# Designing a minibinder against a DUF6301 family protein

The target, a DUF6301 family protein from Actinomycetes: MAEFRIVTEDELRPVLGTLNSMDWPVPFDMVPELFQQLGWEKQRRKGGKTSFPISFPIVSVGDLQGELSRVEFRVSDTLPGASVENEGVVERAFPEAVRVVSSCLGVEPTDTPWVDPGVQWNLDGGRQINLIQGEKTIELLYWSKRLADIERYERSRGVDPAHDLDDRE

The starting minibinder: DDEDIALAMIDRIDRAAYKEIEDDEDDDEDDEEFKKKFKENAKRYYEKYLKKLLNRFKDEDEETVEKLKKFFRREFNKMLKE

Predicted structure:
């Protein structure tokens, strides 16, 4: 029986090592070279596929005024739909994903994401990693200091993103 | 500050518009089809976040709000050209 696969330490460590060693802030035009170095397939300007042996190895990147702002990729299989049962599969697998990421980073998470369920690391220099417990997959969000600081600013002002459709102010 | 809030909203538009396509990924989608879908999605999210932006700054003077609207539109248009 196939199980809900999570990337291994050996698969993830080179990715996080590369991202951690880059000379941040990274110009966005370095993305093609980044993908080539990681063995990732660049399909579009802002995304493509990782080399991870998971069912839906999607990666996307962000361009914030010419700087690479985020690299976001799935670290688990993706279930075919959002359901209570599938959310349960993801929830039960999430602690293992946390252990894998923590092992690759050599540190434990200290915080939680602002919007979604999960855990957060705040790296030296101000970059941020969120590991997101999604409805049908687990996703790693690697953010530049600049993008993370914008979110930190909004958090500090008491914005409630869960209620973005209403007036919290 | 004010521009930071607008940039955060631009990033949310970009991310949301992209993720709608990402979840429906197929191998036959070329760059032109992708750009068309992204632009359509982004315009929907733009209208939503423009309303949120204006509501967030509803108590500011008219000059401040107009400058922020122009900044927001300019940054949105830059995002679409990419």
């Amino acid at each position: 029986m196939a199980e809900f696969r999570i990337v291994t330490e050996d698969e993830l460590r080179p990715v996080l090592g590369t991202l951690n060693s880059m000379d941040w802030p990274v110009p966005f035009d370095m993305v093609p070279e980044l993908f080539q170095q990681l063995g990732w397939e660049k399909q579009r300007r802002k995304g493509g596929k990782t080399s991870f042996p998971i069912s839906f190895p999607i990666v996307s990147v962000g361009d914030l005024q010419g700087e690479l702002s985020r690299v976001e990729f799935r670290v688990s299989d993706t279930l075919p739909g959002a359901s209570v049962e599938n959310e349960g599969v993801v929830e039960r697998a999430f602690p293992e994903a946390v252990r894998v990421v923590s092992s690759c980073l050599g540190v434990e998470p200290t915080d939680t994401p602002w919007v979604d369920p999960g855990v957060q690391w705040n790296l030296d220099g101000g970059r941020q990693i969120n590991l997101i417990q999604g409805e049908k997959t687990i996703e790693l969000l690697y953010w530049s200091k600049r993008l993370a600081d914008i979110e930190r600013y909004e958090r500090s002002r008491g914005v409630d993103p869960a209620h973005d459709l209403d007036d919290r102010e | 500050d004010d521009e930071d809030i607008a940039l955060a909203m631009i990033d949310r538009i970009d991310r949301a518009a992209y993720k709608e396509i990402e979840d429906d990924e197929d191998d036959d989608e070329d760059d032109e089809e992708f750009k068309k879908k992204f632009k359509e999605n982004a315009k929907r999210y733009y209208e939503k976040y423009l309303k949120k932006l204006l509501n967030r700054f509803k108590d500011e003077d008219e000059e401040t709000v107009e400058k922020l609207k122009k900044f927001f539109r300019r940054e949105f248009n830059k995002m679409l050209k990419e």

The site spans a charged sheet (target R70, E72, R74), a basic loop (R44 to K49), and a helix and tail (R146 to D167). The binder meets it mainly through its first helix, a loop and its second helix. All structures and binding effects here are computed, not measured. Each trial is compared with the parent sequence, the best design so far.

## Trial 1

True or false: L7A, D23F and D31M change binding very little. False; predicted binding deteriorates sharply.

Alanine at binder position 7 hardly reaches target Q65, which leucine rests against. Binder F23 trades a salt bridge with target R74 for contact with target F56, and M31 meets target Q43. The whole binder shifts, so blame is hard to assign.

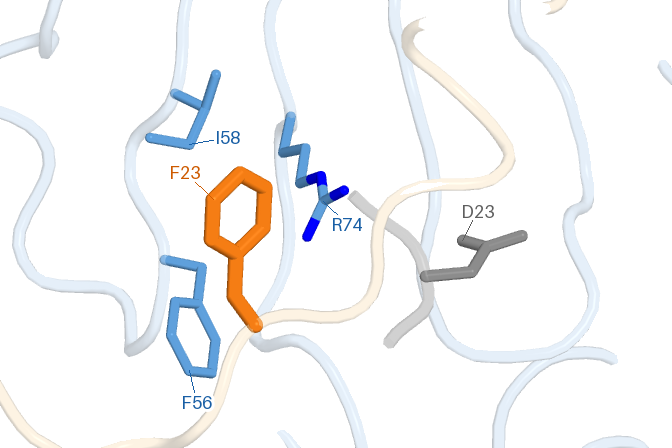
D23F near target F56, I58 and R74, with the old binder overlaid on the new pose (old side chain gray, new orange, target blue). The close-ups each come from a single predicted structure, whose polar contacts are dashed; the text goes by what most predictions agree on, which may be fewer bonds.

## Trial 2

Do D1L, Y18H and E25L make the binder bind better? No, it is predicted to bind worse.

Binder Y18 lies against target K46 and S60 and hydrogen-bonds to the G47 backbone. The shorter histidine keeps only K46, a plausible cost. Neither new leucine finds a firm contact.

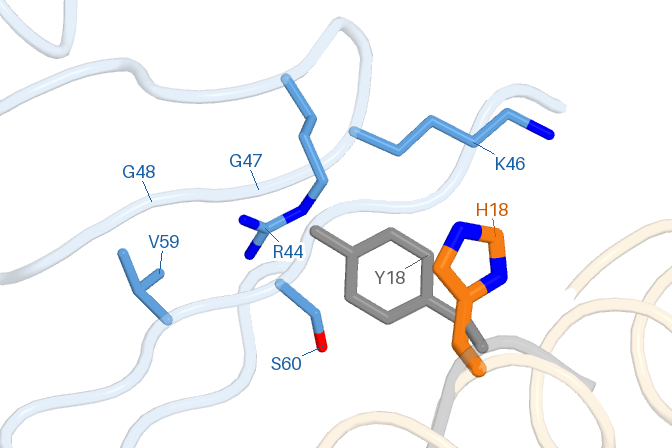
Y18H beside target K46, G47 and S60.

## Trial 3

Say we engineer in Y18I, E22K and K52R: gain, loss or no real change? A large predicted loss.

Without a ring, binder I18 retains only target S60. Binder K22 pairs with target E139, but K19 loses that partner as the pose moves. Binder R52 keeps the salt bridge to target D164 without lysine's other contacts.

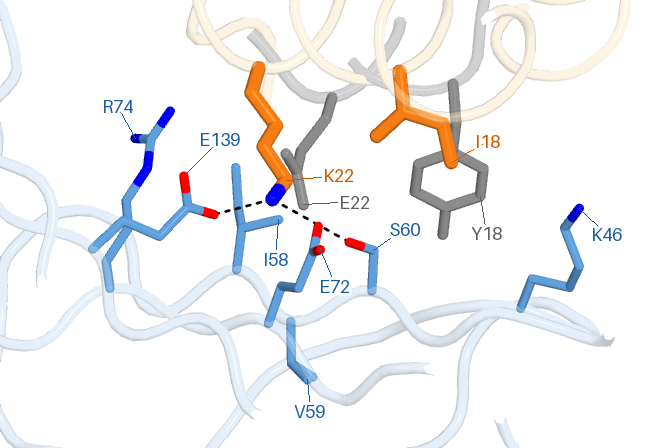
E22K and Y18I among target K46, I58, S60 and E139.

## Trial 4

True or false: D2S, R12Q and E82R leave binding much as it is. False; modelled binding weakens.

Neutral glutamine at binder position 12 gives up the salt bridge to target E154. Binder R82 pairs with target D63 but now faces a like charge in R45. Position 2 has no stable contact either way.

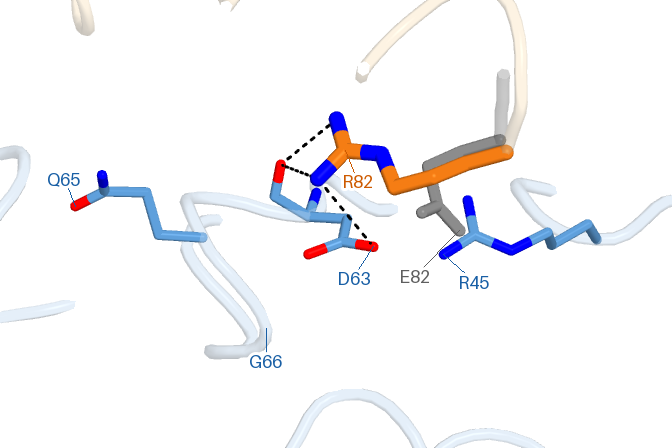
E82R near target R45 and D63.

## Trial 5

Do L7N, A8I and F34I strengthen binding? No, predicted binding falls steeply.

Binder N7 adds a hydrogen bond to target Q65, and I8 still meets target I150. However, binder I34 only grazes target R44, while I5 leaves target Y153 and Y18 leaves target K46. The new bond apparently cannot offset the lost packing.

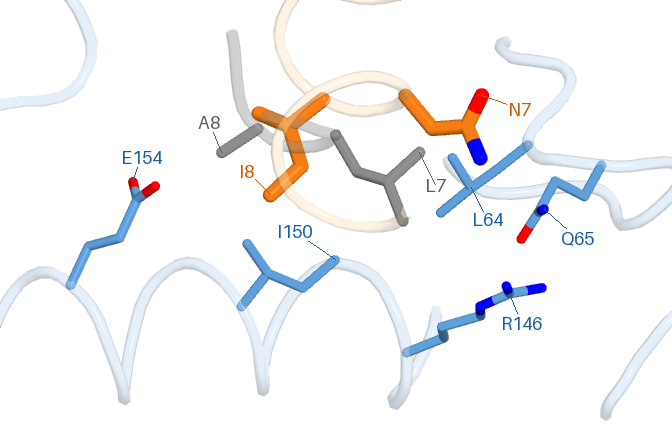
L7N and A8I beside target L64, Q65 and I150.

## Trial 6

Suppose we introduce D23K, E29D and R56F: does binding rise, fall or hold? It is predicted to rise, and all three edits enter the parent sequence.

Binder F56 exchanges arginine's salt bridge with target E154 for packing across Y153, E154, R157 and V159. A ring suits these nonpolar groups and long side-chain stems, making it the likeliest contributor. Binder K23 loses the bridge to target R74, and D29 remains peripheral.

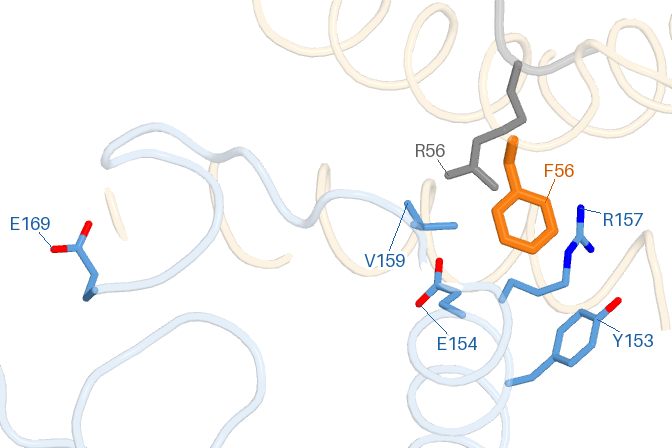
R56F among target Y153, E154, R157 and V159.

## Trial 7

True or false: A8G, E22Q and K52R make little difference. False; predicted binding improves, and these edits are carried forward.

Binder Q22 stays against target I58 and adds a hydrogen bond to the V59 backbone, something an amide can donate and a carboxylate cannot. Binder R52 bridges to target D164 instead of D167, while G8, like alanine, skims target I150. No edit can be credited alone.

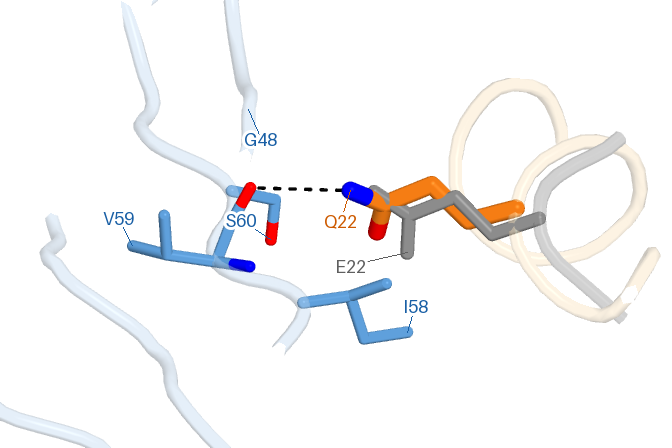
E22Q beside target I58 and V59.

## Trial 8

Is binding better with D24Q, D29F and F34I? No, it is computed to be worse.

Binder Q24 and F29 find no lasting partner, and I34 still touches target R44. The cost may be indirect: binder Y18 loses its bond to target G47, and K19 its bridge to target E72.

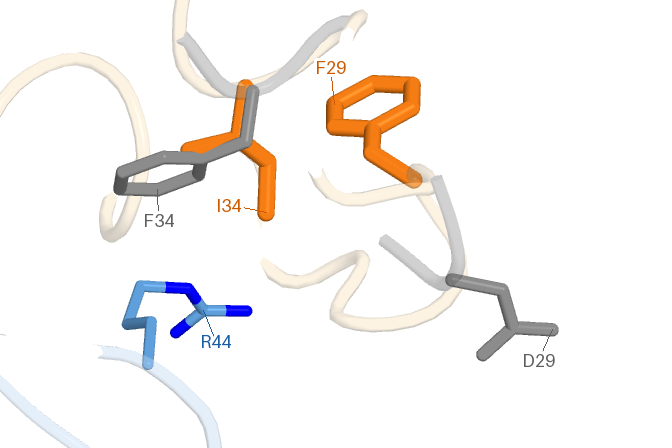
F34I and D29F near target R44.

## Trial 9

Say we make L7F, R15E and F56H: gain, loss or neither? A predicted loss.

Binder E15 replaces a salt bridge to target E72 with a like charge, probably outweighing any relief near target R70. Binder H56 hydrogen-bonds to target E154 but no longer packs against Y153 or R157. F7 keeps leucine's neighbours.

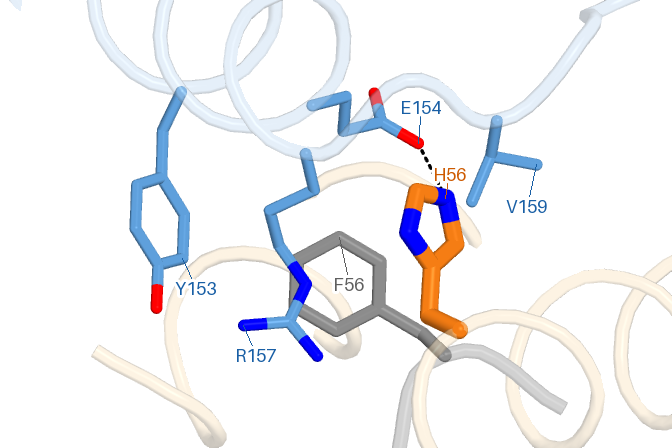
F56H among target Y153, E154, R157 and V159.

## Trial 10

True or false: binding hardly moves with M9V, R12K and R15V. False; predicted binding drops sharply.

Binder K12 preserves the bridge to target E154, and position 9 stays marginal. Suspicion falls on V15, which is short, uncharged and no longer reaches target E72. Binder D14 also loses its bridge to target R70.

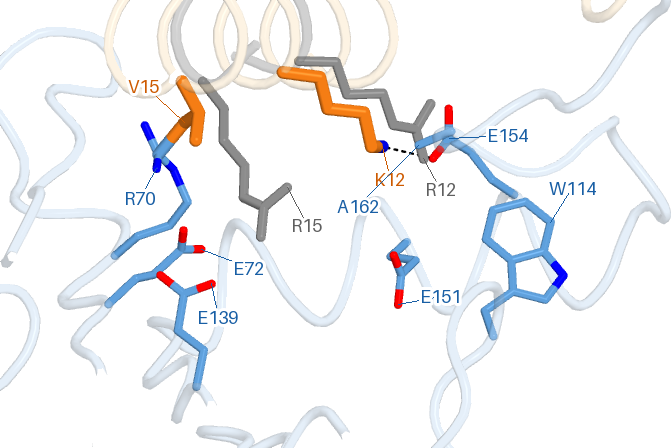
R15V and R12K near target R70, E72 and E154.

## Trial 11

Do D30Y, F34E and R52H help the binder bind? No, predicted binding declines.

Binder Y30 settles against target R44, but E34 largely withdraws from it despite its opposite charge. Binder H52 swaps the bridge to target D164 for packing and a backbone hydrogen bond at P161. Binder K19 again loses target E72.

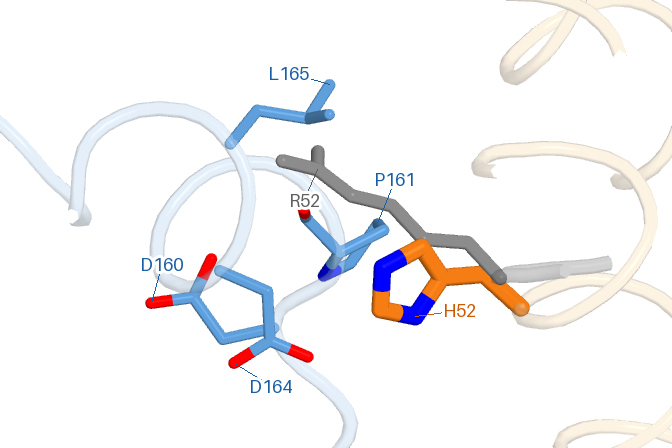
R52H beside target P161 and D164.

## Trial 12

Suppose we build in D4S, I5W and D28Q: stronger, weaker or unchanged? Weaker, by prediction.

Binder S4 loses aspartate's salt bridge to target R146 and most of its contact with I150. Binder W5 adds target E154 to its contact with Y153, but the extra bulk seems not to compensate. Q28 has no steady partner.

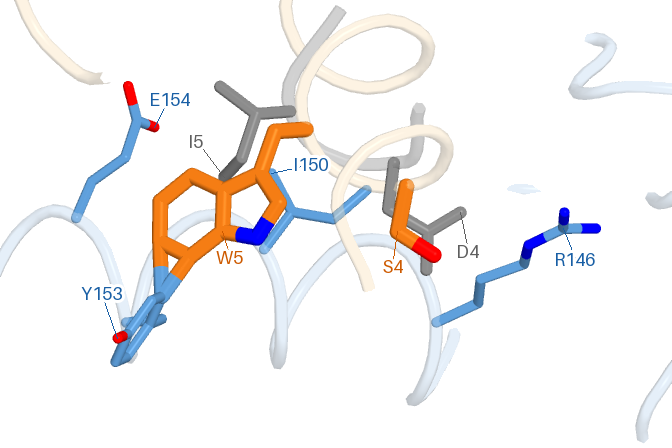
I5W and D4S along target R146, I150, Y153 and E154.

## Trial 13

True or false: Y18F, E25L and R52K change binding very little. True, in the model, and the parent sequence stays.

Binder F18 loses the hydrogen bond to target G47 but keeps tyrosine's packing against R44, K46, G47 and S60. This suggests the six-membered ring matters more than the hydroxyl. Binder L25 leaves target F56 and K52 loses target D164, though a new bridge from binder D2 to target R157 may mask some cost.

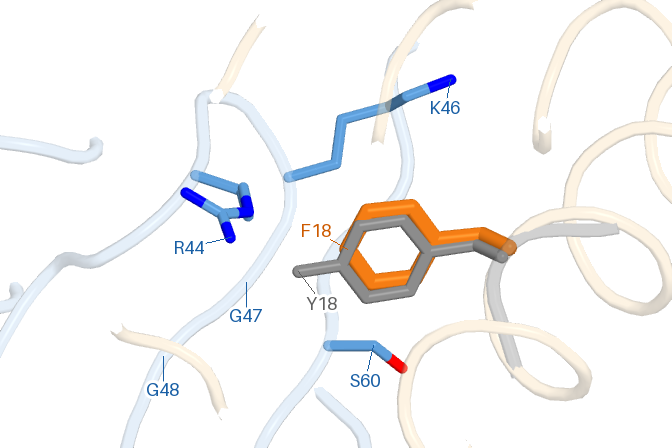
Y18F against target R44, K46, G47 and S60.

## Trial 14

Do L7K, D27L and F56Y tighten binding? No, it is predicted to be far weaker.

Binder K7 hydrogen-bonds to target Q65 but loses L64 and brings positive charge near R146, a likely penalty. Binder Y56 bonds to the target R157 backbone yet gives up Y153 and E154. L27 makes no stable contact.

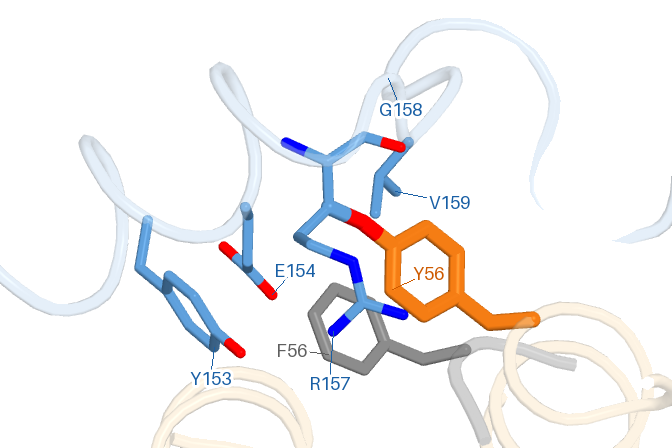
F56Y among target Y153, E154, R157 and V159.

## Trial 15

Say we engineer in D11H, D28G and D31N: gain, loss or no real change? A predicted gain, so these edits join the parent sequence.

Binder H11 keeps target L147 but drops the bridge to R70. Binder N31 turns a bridge with target R44 into a hydrogen bond, and G28 stays peripheral. These local changes do not explain the gain. New contacts from binder D2, D4 and I5 to target Y153 and R157 may help, although they also appear in trial 13 without a net benefit.

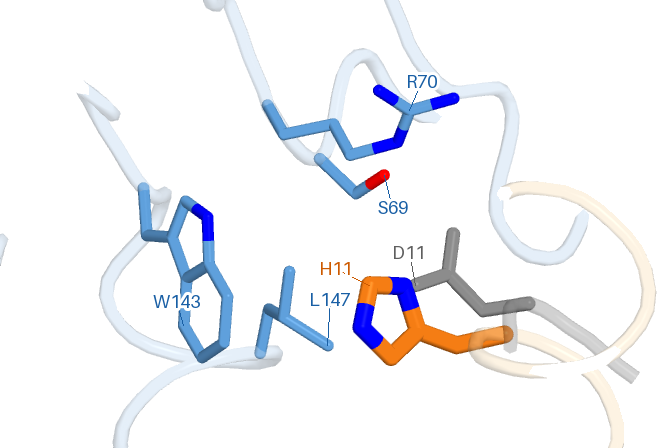
D11H near target R70 and L147.

## Trial 16

True or false: F38W, F71L and E75R leave binding nearly untouched. False; computed binding worsens.

Binder R75 loses glutamate's hydrogen bond to target Q65, L71 slips out of contact, and W38 only brushes target K46. The pose shifts, and the start of the first helix loses contacts with target Y153 and R157.

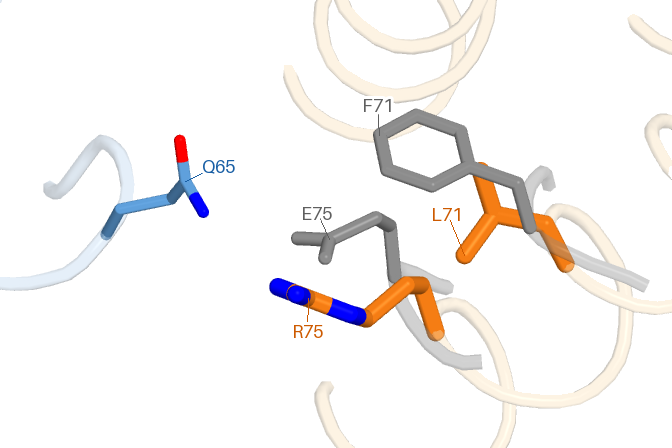
E75R and F71L near target Q65.

## Trial 17

Do R52Y, F56W and E82A improve binding? No, predicted binding goes down.

Binder Y52 spreads across target V159, P161, D164 and L165, and W56 keeps phenylalanine's partners. Yet A82 forfeits the salt bridge to target R45, and binder D2 and I5 lose target R157, perhaps outweighing the added packing.

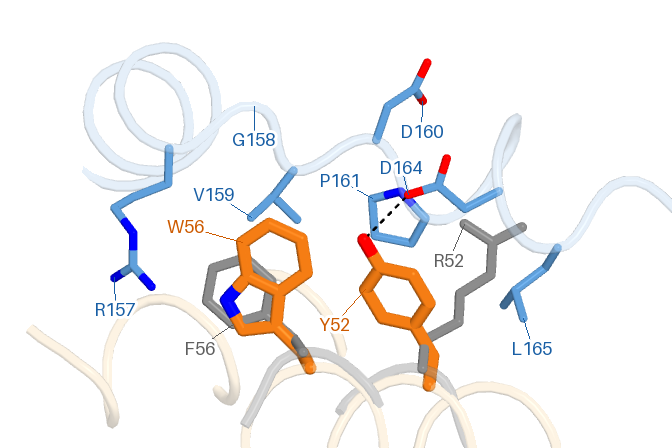
R52Y and F56W along target R157, V159, P161, D164 and L165.

## What the target wants

The best design, from trial 15, carries A8G, D11H, E22Q, D23K, D28G, E29D, D31N, K52R and R56F. It is predicted to bind far better than the start, with a confidently modelled interface.

Its sequence: DDEDIALGMIHRIDRAAYKEIQKDEDDGDDNEEFKKKFKENAKRYYEKYLKRLLNFFKDEDEETVEKLKKFFRREFNKMLKE

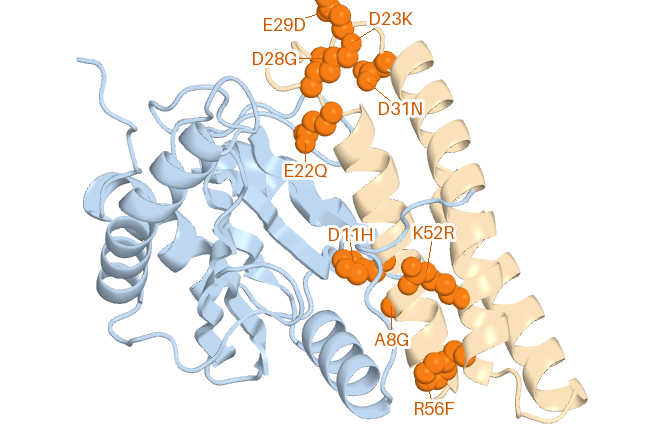
The final complex, with the target pale blue, the binder pale orange and the changed side chains as orange spheres.

Because edits come in groups, these preferences are inferences. The predictions favor aromatic rings at three binder positions: tyrosine or phenylalanine at 18 against target K46 and S60, phenylalanine at 34 against R44, and phenylalanine at 56 against R157 and V159. They also favor leucine at 7, beside target Q65.

For charge, they favor basic binder residues at 12, 15 and 19, facing target E154, E72 and E139, and glutamate at 82, facing R45. Polar side chains suit binder positions 22 and 75, with glutamine beside target I58 and glutamate bonding to Q65.

They argue against removing the positive charge at 15, adding one at 7, or placing histidine or isoleucine at 18. Larger rings at 5 or 56 show no predicted benefit, nor do greasy residues in the binder's acidic loop.